# Antibody Fv variants against UNC-52

The target is the basement membrane proteoglycan UNC-52 from Caenorhabditis elegans.

Target sequence (residues unprefixed): KDRLMFAGDAEGVTISDIEERTIDRNTPFSFFKTGYLTFDGTTDGVAKYWRLPQRFLGDKVTAYGGKMEFEIEFSGSGHHSSEPMVVLKGNQNILVHRVRNQEHVLRSDSPVRITVETYETNYEQLNGAAATREDLLMVLADLDAFLIRATHVAHQTSTSLGDVSWEIAVDRYTPDGLALEVEQ

Starting Fv (heavy chain H: and light chain L:, each numbered sequentially): VH: QVQLQQWGAGLLKPSETLSLTCAVYGGTFEGWFWTWFRQPPGKGLEWIGEIHHKPSTNYNPSLRGRVSISVDTSKKQFSLKLRSVNAADTAVYYCARGQHYQWFDSWGQGTLVTVSS VL: EIVLTQSPGTLSLSPGERATLSCRASQSVTWSYLAWYQQTPGQAPRLLIYGASHRATGIPDRFSGSGSGTDFTLTISRLEPEDFVVYFCQQYIYTPYTFGPGTKVDIK

Predicted complex (target, then binder):
């Protein structure tokens, strides 16, 4: 189980665009909100993502059947972003997760915990086509990027990320979940 | 190939509780959103609600307070209860399998429920 | 809640003709999360299209979908005898997930 607690340290998280280019390096992170990494550089209208560090990448096939969780909070107003909430890239594939009912779930100054079980049923390709189990397993087998949306509304003044975790199937499954280990 | 089989009482009196069960064959139970719909005779479909296997539920507000959906993961079954039925609840009820993005590729055979006056 | 309307209510055509069915949403359907179903009387719905334009597994290529925002279209390029049934659109962007009232494709 990998975890980010943000106890006064960014723990290798950076801000990037969806192409993983690091941006806004001159705007520092804040930690005054306990357990959160806060970034105030979202007023320029550029879509931004929290880019997770190396320990969340590489061979993550054992994460299949587990879940990822994180907390988000933002300050701002206006139309909700059409960008995906989670972007996974691996083996030259991209899979995304979008939050259902996001206008009702994601509200300014109201922290929310997002849980995404690591199943293909929670992901789609960029063009909206359904992800297959094979698609997800291939991405997890050599995970190159794990992005979490940082820009949630059109006129955003701040964004925060907290309590990031990724559980493997053994942490939450009965013995039957171990059938996923047949793929090496 | 996933198959859904549903059963339950099809004839009820007003004020009784509708109870239907859907069994899932030929697939995994985890990761899916198990869903109920109804369709009054000659009319369109109405989404009743869903249950995820780590049980969380989401219901149509029009039925909130009367509806509950439950799951038995060991039997790969999920169930619908609708309390205090009346004539407006007469419909064919369907179970269905959905993913996070709620389009439904597998449906049960349907159960006509009639609420007599 | 998003209200879906469908037009026409009934579409009278002959086998081999092209059918064009419309679905309109009361507000924008973000990410084109709109599906089309076929329903034969006495049977459960059959998924045809999801994501406005993606054919479900096993659906013949005479069925196609298009549209975005509030306006969506199902097209059947050449009607077969089994296609003379009812078609529903469904949005899945916001709960409660809602269906259109249906378009009946009727044999002329």
């Amino acid at each position: 189980k990998d975890r980010l607690m943000f106890a006064g340290d960014a723990e290798g998280v950076t801000i990037s665009d969806i192409e993983e280019r690091t941006i806004d390096r001159n705007t520092p992170f804040s930690f005054f909100k306990t357990g959160y990494l806060t970034f105030d550089g979202t007023t320029d209208g550029v879509a931004k993502y929290w880019r997770l560090p190396q320990r969340f990448l590489g061979d993550k096939v054992t994460a299949y059947g587990g879940k990822m969780e994180f907390e988000i909070e933002f300050s701002g107003s206006g139309h909700h972003s059409s960008e995906p909430m989670v972007v996974l890239k691996g083996n030259q594939n991209i899979l995304v997760h979008r939050v259902r009912n996001q206008e009702h779930v994601l509200r300014s100054d109201s922290p929310v915990r997002i849980t995404v079980e690591t199943y293909e049923t929670n992901y789609e390709q960029l063009n909206g086509a359904a992800a297959t189990r094979e698609d997800l397993l291939m991405v997890l087998a050599d995970l190159d990027a794990f992005l979490i949306r940082a820009t949630h509304v059109a006129h955003q003044t701040s964004t925060s990320l907290g309590d990031v975790s990724w559980e493997i199937a053994v942490d939450r499954y009965t013995p039957d979940g171990l059938a996923l280990e047949v793929e090496q | 190939q996933v198959q859904l089989q549903q059963w339950g009482a099809g004839l009820l009196k007003p004020s009784e509780t509708l109870s239907l069960t859907c069994a899932v064959y030929g697939g995994t139970f985890e990761g899916w959103f198990w869903t109920w719909f109804r369709q009054p005779p000659g009319k369109g479909l109405e989404w009743i609600g869903e249950i995820h296997h780590k049980p969380s539920t989401n219901y149509n507000p029009s039925l909130r307070g009367r509806v509950s959906i439950s799951v038995d993961t060991s039997k790969k079954q999920f169930s619908l209860k609708l309390r205090s039925v009346n004539a407006a609840d007469t419909a064919v009820y369907y179970c269905a399998r959905g993913q996070h993005y709620q389009w439904f590729d597998s449906w049960g055979q349907g159960t006509l429920v009639t609420v007599s006056s | 809640e998003i209200v879906l309307t469908q037009s026409p209510g009934t579409l009278s055509l002959s086998p081999g003709e092209r059918a064009t069915l419309s679905c309109r949403a009361s507000q924008s359907v973000t990410w084109s999360y709109l599906a089309w179903y076929q329903q034969t009387p006495g049977q459960a719905p059959r998924l045809l299209i999801y994501g406005a334009s993606h054919r479900a597994t096993g659906i013949p290529d005479r069925f196609s979908g298009s549209g975005s925002g509030t306006d969506f279209t199902l097209t059947i390029s050449r009607l077969e005898p089994e296609d003379f049934v009812v078609y529903f659109c469904q949005q899945y962007i916001y709960t409660p997930y809602t269906f259109g009232p249906g378009t009946k494709v009727d044999i002329k």

Every structure and binding outcome here is computed; none has been measured.

## Step 1: H to N at position H:52, Y to E at position H:101

What happens when these two aromatic residues give way to smaller polar ones? Computed binding goes down sharply. In the starting parent, H:H52 hydrogen-bonds to E117, while H:Y101 bonds to the backbone of R98 and N122 and lies against Y123 and E124. The variant cannot be placed reliably on the target. Glutamate may sit poorly beside acidic E124, but either mutation could be responsible. Neither is kept.

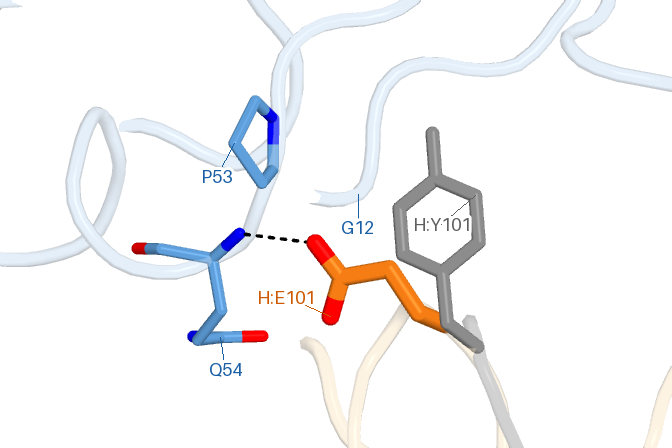
Y (gray) to E (orange) at position H:101, with the parent laid onto the new pose and target G12, P53 and Q54 in blue. Throughout, dashed lines are the polar contacts of just the one model drawn; the description keeps to bonds found in a majority of the models.

## Step 2: F to E at position H:33

How does an acid fare in place of this CDR-H1 ring? The variant is predicted to bind far more weakly and is dropped. H:F33 only grazes R100 and N122, yet no dependable complex emerges with glutamate. Such light contacts do not explain the loss; the ring may help support the binder's own loops.

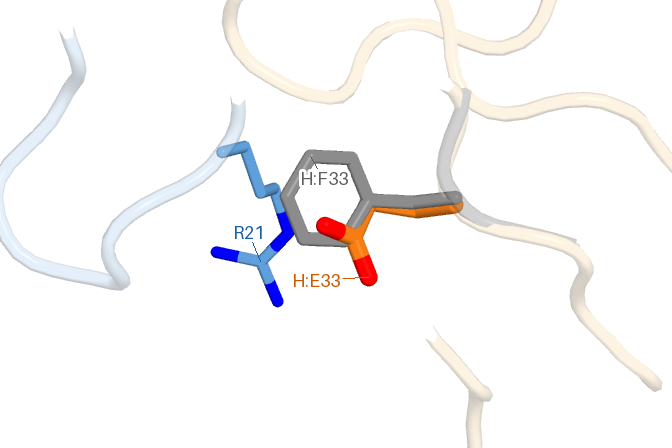
F to E at position H:33, with the parent overlaid on the new pose and target R21 shown.

## Step 3: Y to W at position L:33

What does a larger ring do in CDR-L1? It is computed to be strongly unfavorable, so the parent stays. L:Y33 rests against E124 and hydrogen-bonds to it, whereas the tryptophan variant has no trustworthy placement. Tryptophan is bulkier and lacks the hydroxyl, so it probably cannot meet the carboxylate in the same way.

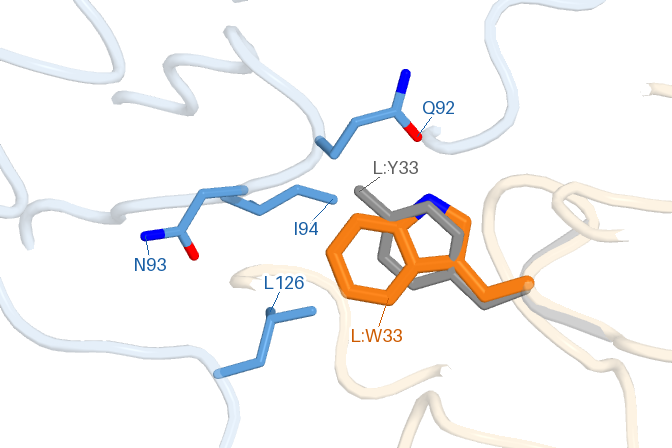
Y to W at position L:33, with the parent overlaid on the new pose near target Q92, N93, I94 and L126.

## Step 4: Q to E at position H:102

Does exchanging an amide for an acid of similar size matter? Computed binding goes down steeply, and the mutation is discarded. H:Q102 lies against R100, so an acid might seem a natural partner, but the variant's binding mode is uncertain. R100 already forms a salt bridge with H:E50, and a second negative charge nearby may be costly.

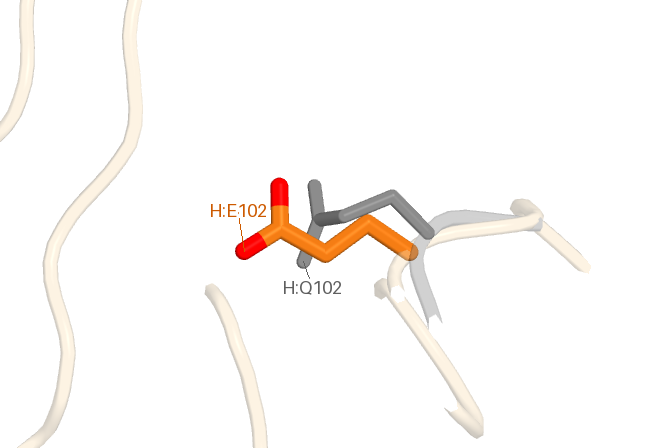
Q to E at position H:102, with the parent overlaid on the new pose and no target residue close enough to draw.

## Step 5: F to Y at position H:33, H to Y at position H:52

What follows from placing tyrosine at both sites? The pair is computed to be favorable and becomes the parent. H:Y33 brushes R100 and N122 as phenylalanine does, and H:Y52 preserves histidine's hydrogen bond and packing with E117. Elsewhere, H:K54 no longer sits near the like charge of K67. That relief may help, but the contacts at the mutated sites explain little, and neither mutation can take the credit alone.

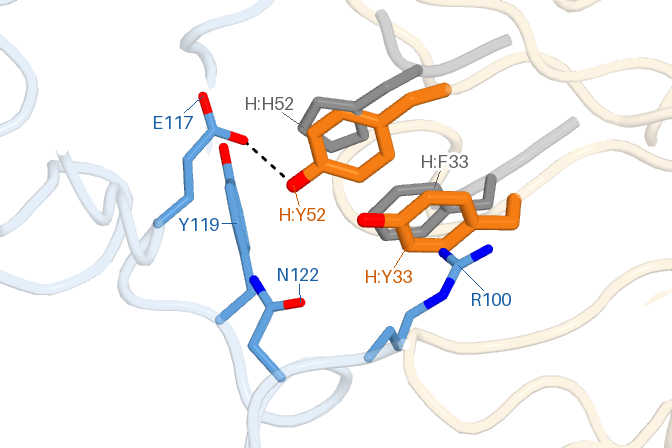
H to Y at position H:52 and F to Y at position H:33, with target R100, E117, Y119 and N122.

## Step 6: T to D at position H:28

How does an added negative charge in CDR-H1 affect the design? Computed binding is essentially unchanged, and threonine stays. H:T28 skims R133, while aspartate sits near the like-charged E120. H:E30 gains a salt bridge to R172 and a hydrogen bond to Y119, but L:Y97 loses its bond to R100 and H:Y101 its packing against R98. These shifts may roughly cancel.

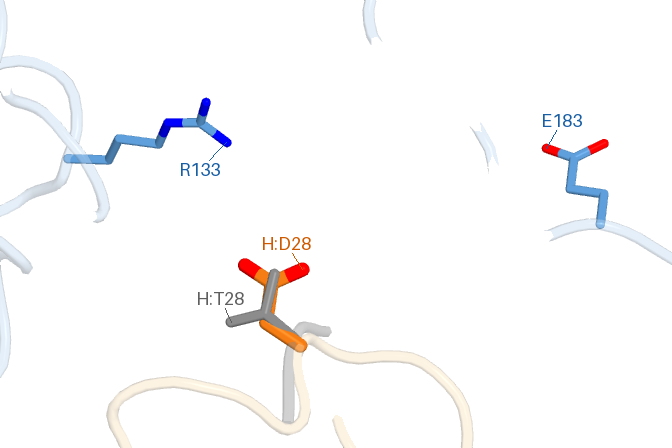
T to D at position H:28, with target R133 and E183.

## Step 7: Y to H at position H:52, Y to W at position H:101

What if histidine returns while a CDR-H3 ring grows? This variant is predicted to bind much more weakly and is set aside. The parent's tyrosines bond to E117 and to the backbone of R98 and N122; their replacements yield no reliable complex. Histidine reaches E117 in the starting design, which casts suspicion on the lost hydroxyl and added bulk at H:101, although that mutation is not tested alone.

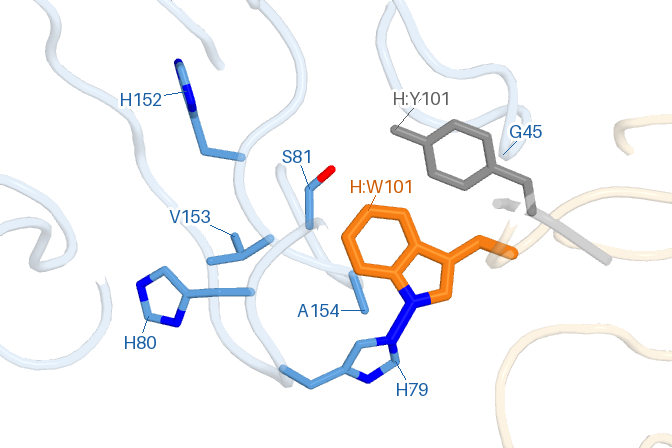
Y to W at position H:101, with the parent overlaid on the new pose near target residues including H79, H80, S81 and H152.

## Step 8: W to E at position H:32, Y to H at position H:52

How does the same histidine fare alongside an acid in CDR-H1? The combination is computed to be highly unfavorable, leaving the parent in place. H:W32 presses against T121 and H:Y52 engages E117, but the variant finds no convincing position. Glutamate is probably a poor substitute for tryptophan's broad surface, though the mutation at H:52 may also contribute.

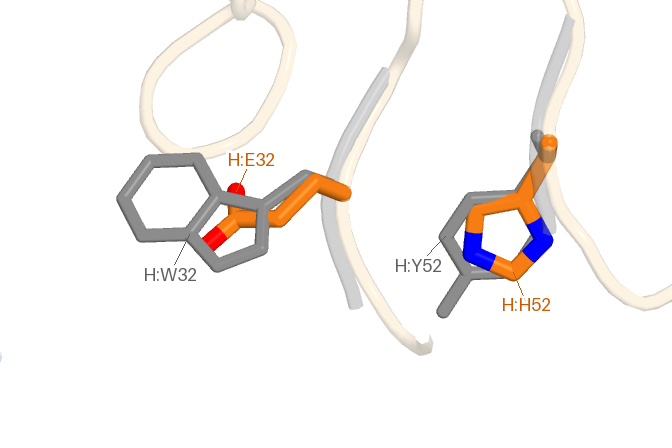
Y to H at position H:52 and W to E at position H:32, with the parent overlaid on the new pose and no target residue within drawing range.

## Step 9: I to S at position L:93

What does a small polar residue do in CDR-L3? Computed binding goes up, and serine is carried forward. Both residues make only glancing contact with N101, so the interface does not explain the gain. Serine may better suit the loop's shape or its exposure to water.

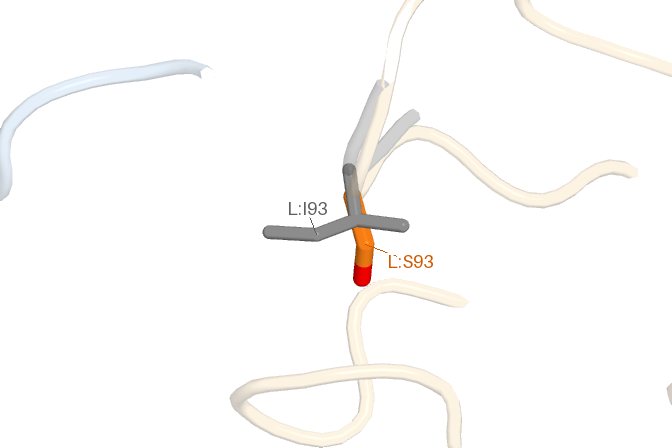
I to S at position L:93, with no target residue near enough to show.

## Step 10: Y to L at position H:52, Y to R at position H:101

What happens when leucine and arginine replace these tyrosines? The design is predicted to bind far more weakly, and both tyrosines stay. In the parent, H:Y52 hydrogen-bonds to E117 and N122, and H:Y101 to the backbone of R98 and N122. The variant's placement is too uncertain to assign contacts. Leucine's side chain cannot form hydrogen bonds, and arginine would bring positive charge toward R98; either could matter.

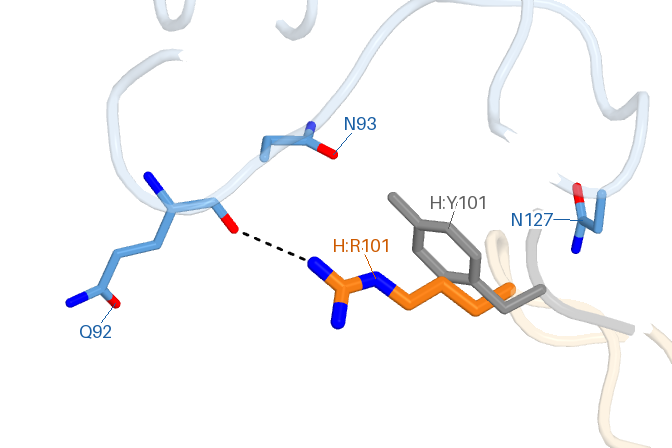
Y to R at position H:101, with the parent overlaid on the new pose near target Q92, N93 and N127.

## Step 11: K to R at position H:54, P to G at position H:55, H to Y at position H:100

How do these mutations in CDR-H2 and CDR-H3 act together? The variant is predicted to bind more tightly and becomes the parent. H:R54 keeps lysine's salt bridge to E117 and adds packing against R172, despite their like charges. Neither residue at H:55 touches the target consistently. H:Y100 retains histidine's packing with H97, R100 and N122 and its backbone bond to T121, but hydrogen-bonds with R100 in place of R98.

Elsewhere, H:Y33 gains a bond to N122, H:H53 meets Y119, and L:H54 bonds to the backbone of A129, while L:Y97 loses its bond to R100. The gain may reflect a better overall fit and cannot be assigned to one mutation.

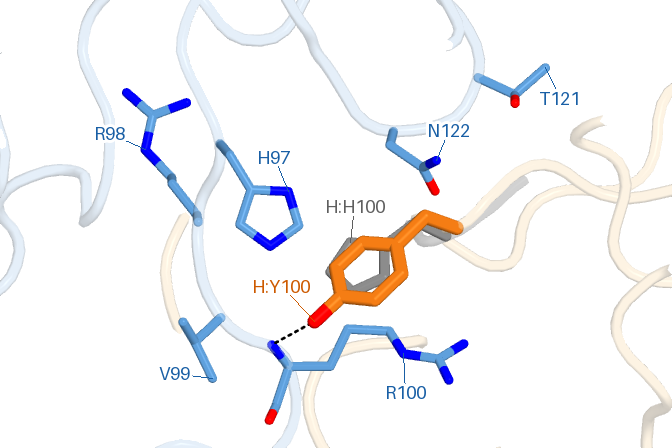
H to Y at position H:100, with target H97, R98, V99, R100, T121 and N122.

## Step 12: E to Y at position H:30, Y to Q at position H:100, Y to L at position L:50

What is the effect of adding one tyrosine and removing two? Computed binding goes down, so the parent is retained. H:Y30 keeps the contact with Y119 and also reaches P175. However, H:Q100 gives up packing with H97 and N122, and L:L50 touches A129 but loses tyrosine's packing and backbone bond with A130. Together, these losses plausibly outweigh the new contacts.

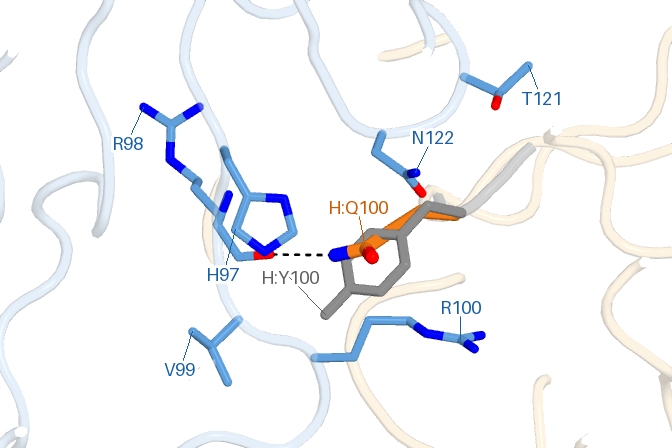
Y to Q at position H:100, with target H97, R98, V99, R100, T121 and N122.

## Step 13: E to I at position H:30, T to Y at position L:95

How does this more hydrophobic pair compare? It is computed to be unfavorable and is not kept. H:I30 still meets Y119 and adds L180 and E181. L:T95 hydrogen-bonds to N101 through both side chain and backbone, whereas L:Y95 scarcely reaches it. Losing those bonds is a likely cost, although the mutations are not separated and other light-chain contacts also disappear.

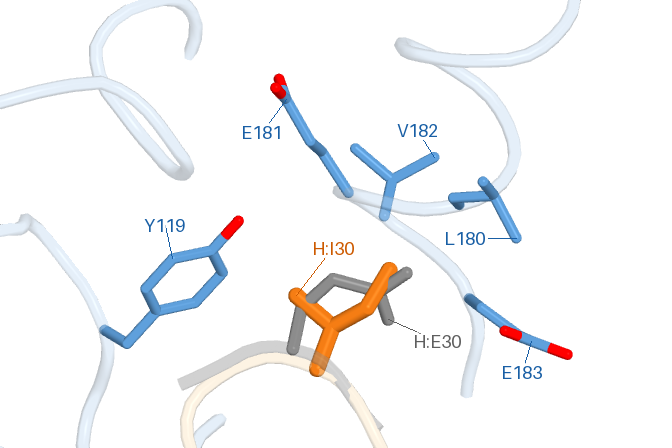
E to I at position H:30, with target Y119, L180, E181, V182 and E183.

## Step 14: Y to F at position L:50

Does this framework tyrosine's hydroxyl matter? Predicted binding holds about level, and the parent stays. L:F50 loses the hydrogen bond to the backbone of A130 but still covers A129 and A130. The ring thus seems more important than the hydroxyl, though a new salt bridge between H:E30 and R172 may mask a loss.

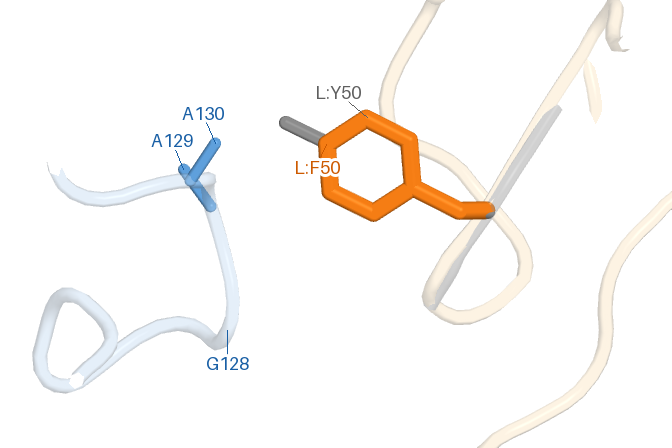
Y to F at position L:50, with target G128, A129 and A130.

## The resulting design

The best design is the variant from step 11, which is predicted to bind far more tightly than the start. It carries H:Y33, H:Y52, H:R54, H:G55, H:Y100 and L:S93.

Final sequence: VH: QVQLQQWGAGLLKPSETLSLTCAVYGGTFEGWYWTWFRQPPGKGLEWIGEIYHRGSTNYNPSLRGRVSISVDTSKKQFSLKLRSVNAADTAVYYCARGQYYQWFDSWGQGTLVTVSS VL: EIVLTQSPGTLSLSPGERATLSCRASQSVTWSYLAWYQQTPGQAPRLLIYGASHRATGIPDRFSGSGSGTDFTLTISRLEPEDFVVYFCQQYSYTPYTFGPGTKVDIK

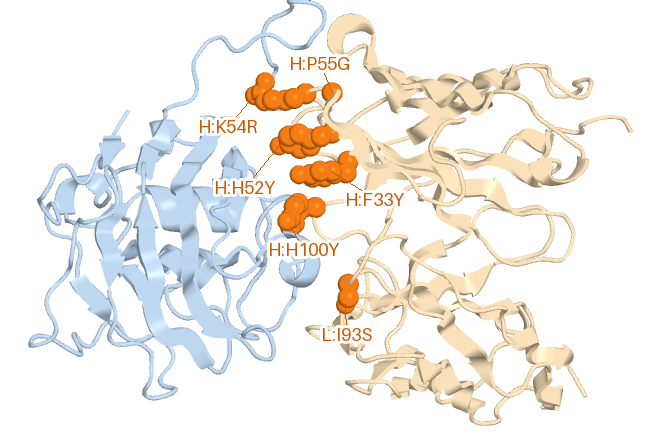
The whole final complex, with the target in pale blue, the binder in pale orange and side chains that differ from the start as orange spheres.

## What this target wants from a binder

The predictions favor aromatic side chains that both pack and form hydrogen bonds. H:Y100 and H:Y101 engage H97, R98, R100 and the stretch from T121 to E124. Around them, H:Y33 and H:Y52 bond to N122, H:W32 covers T121, and L:Y33 bonds to E124. Complementary charges pair H:E50 with R100 and H:R54 with E117.

On the light chain, the models also favor a ring at L:50 over A129 and A130, histidine at L:54 along the neighboring target backbone, and small hydroxyl-bearing residues at L:93 and L:95.

They argue against glutamate at H:33 or H:102 and tryptophan at L:33, each tested alone. Replacing H:W32, H:Y52, H:Y100, H:Y101 or L:T95 also looks risky, though that evidence comes only from combined mutations.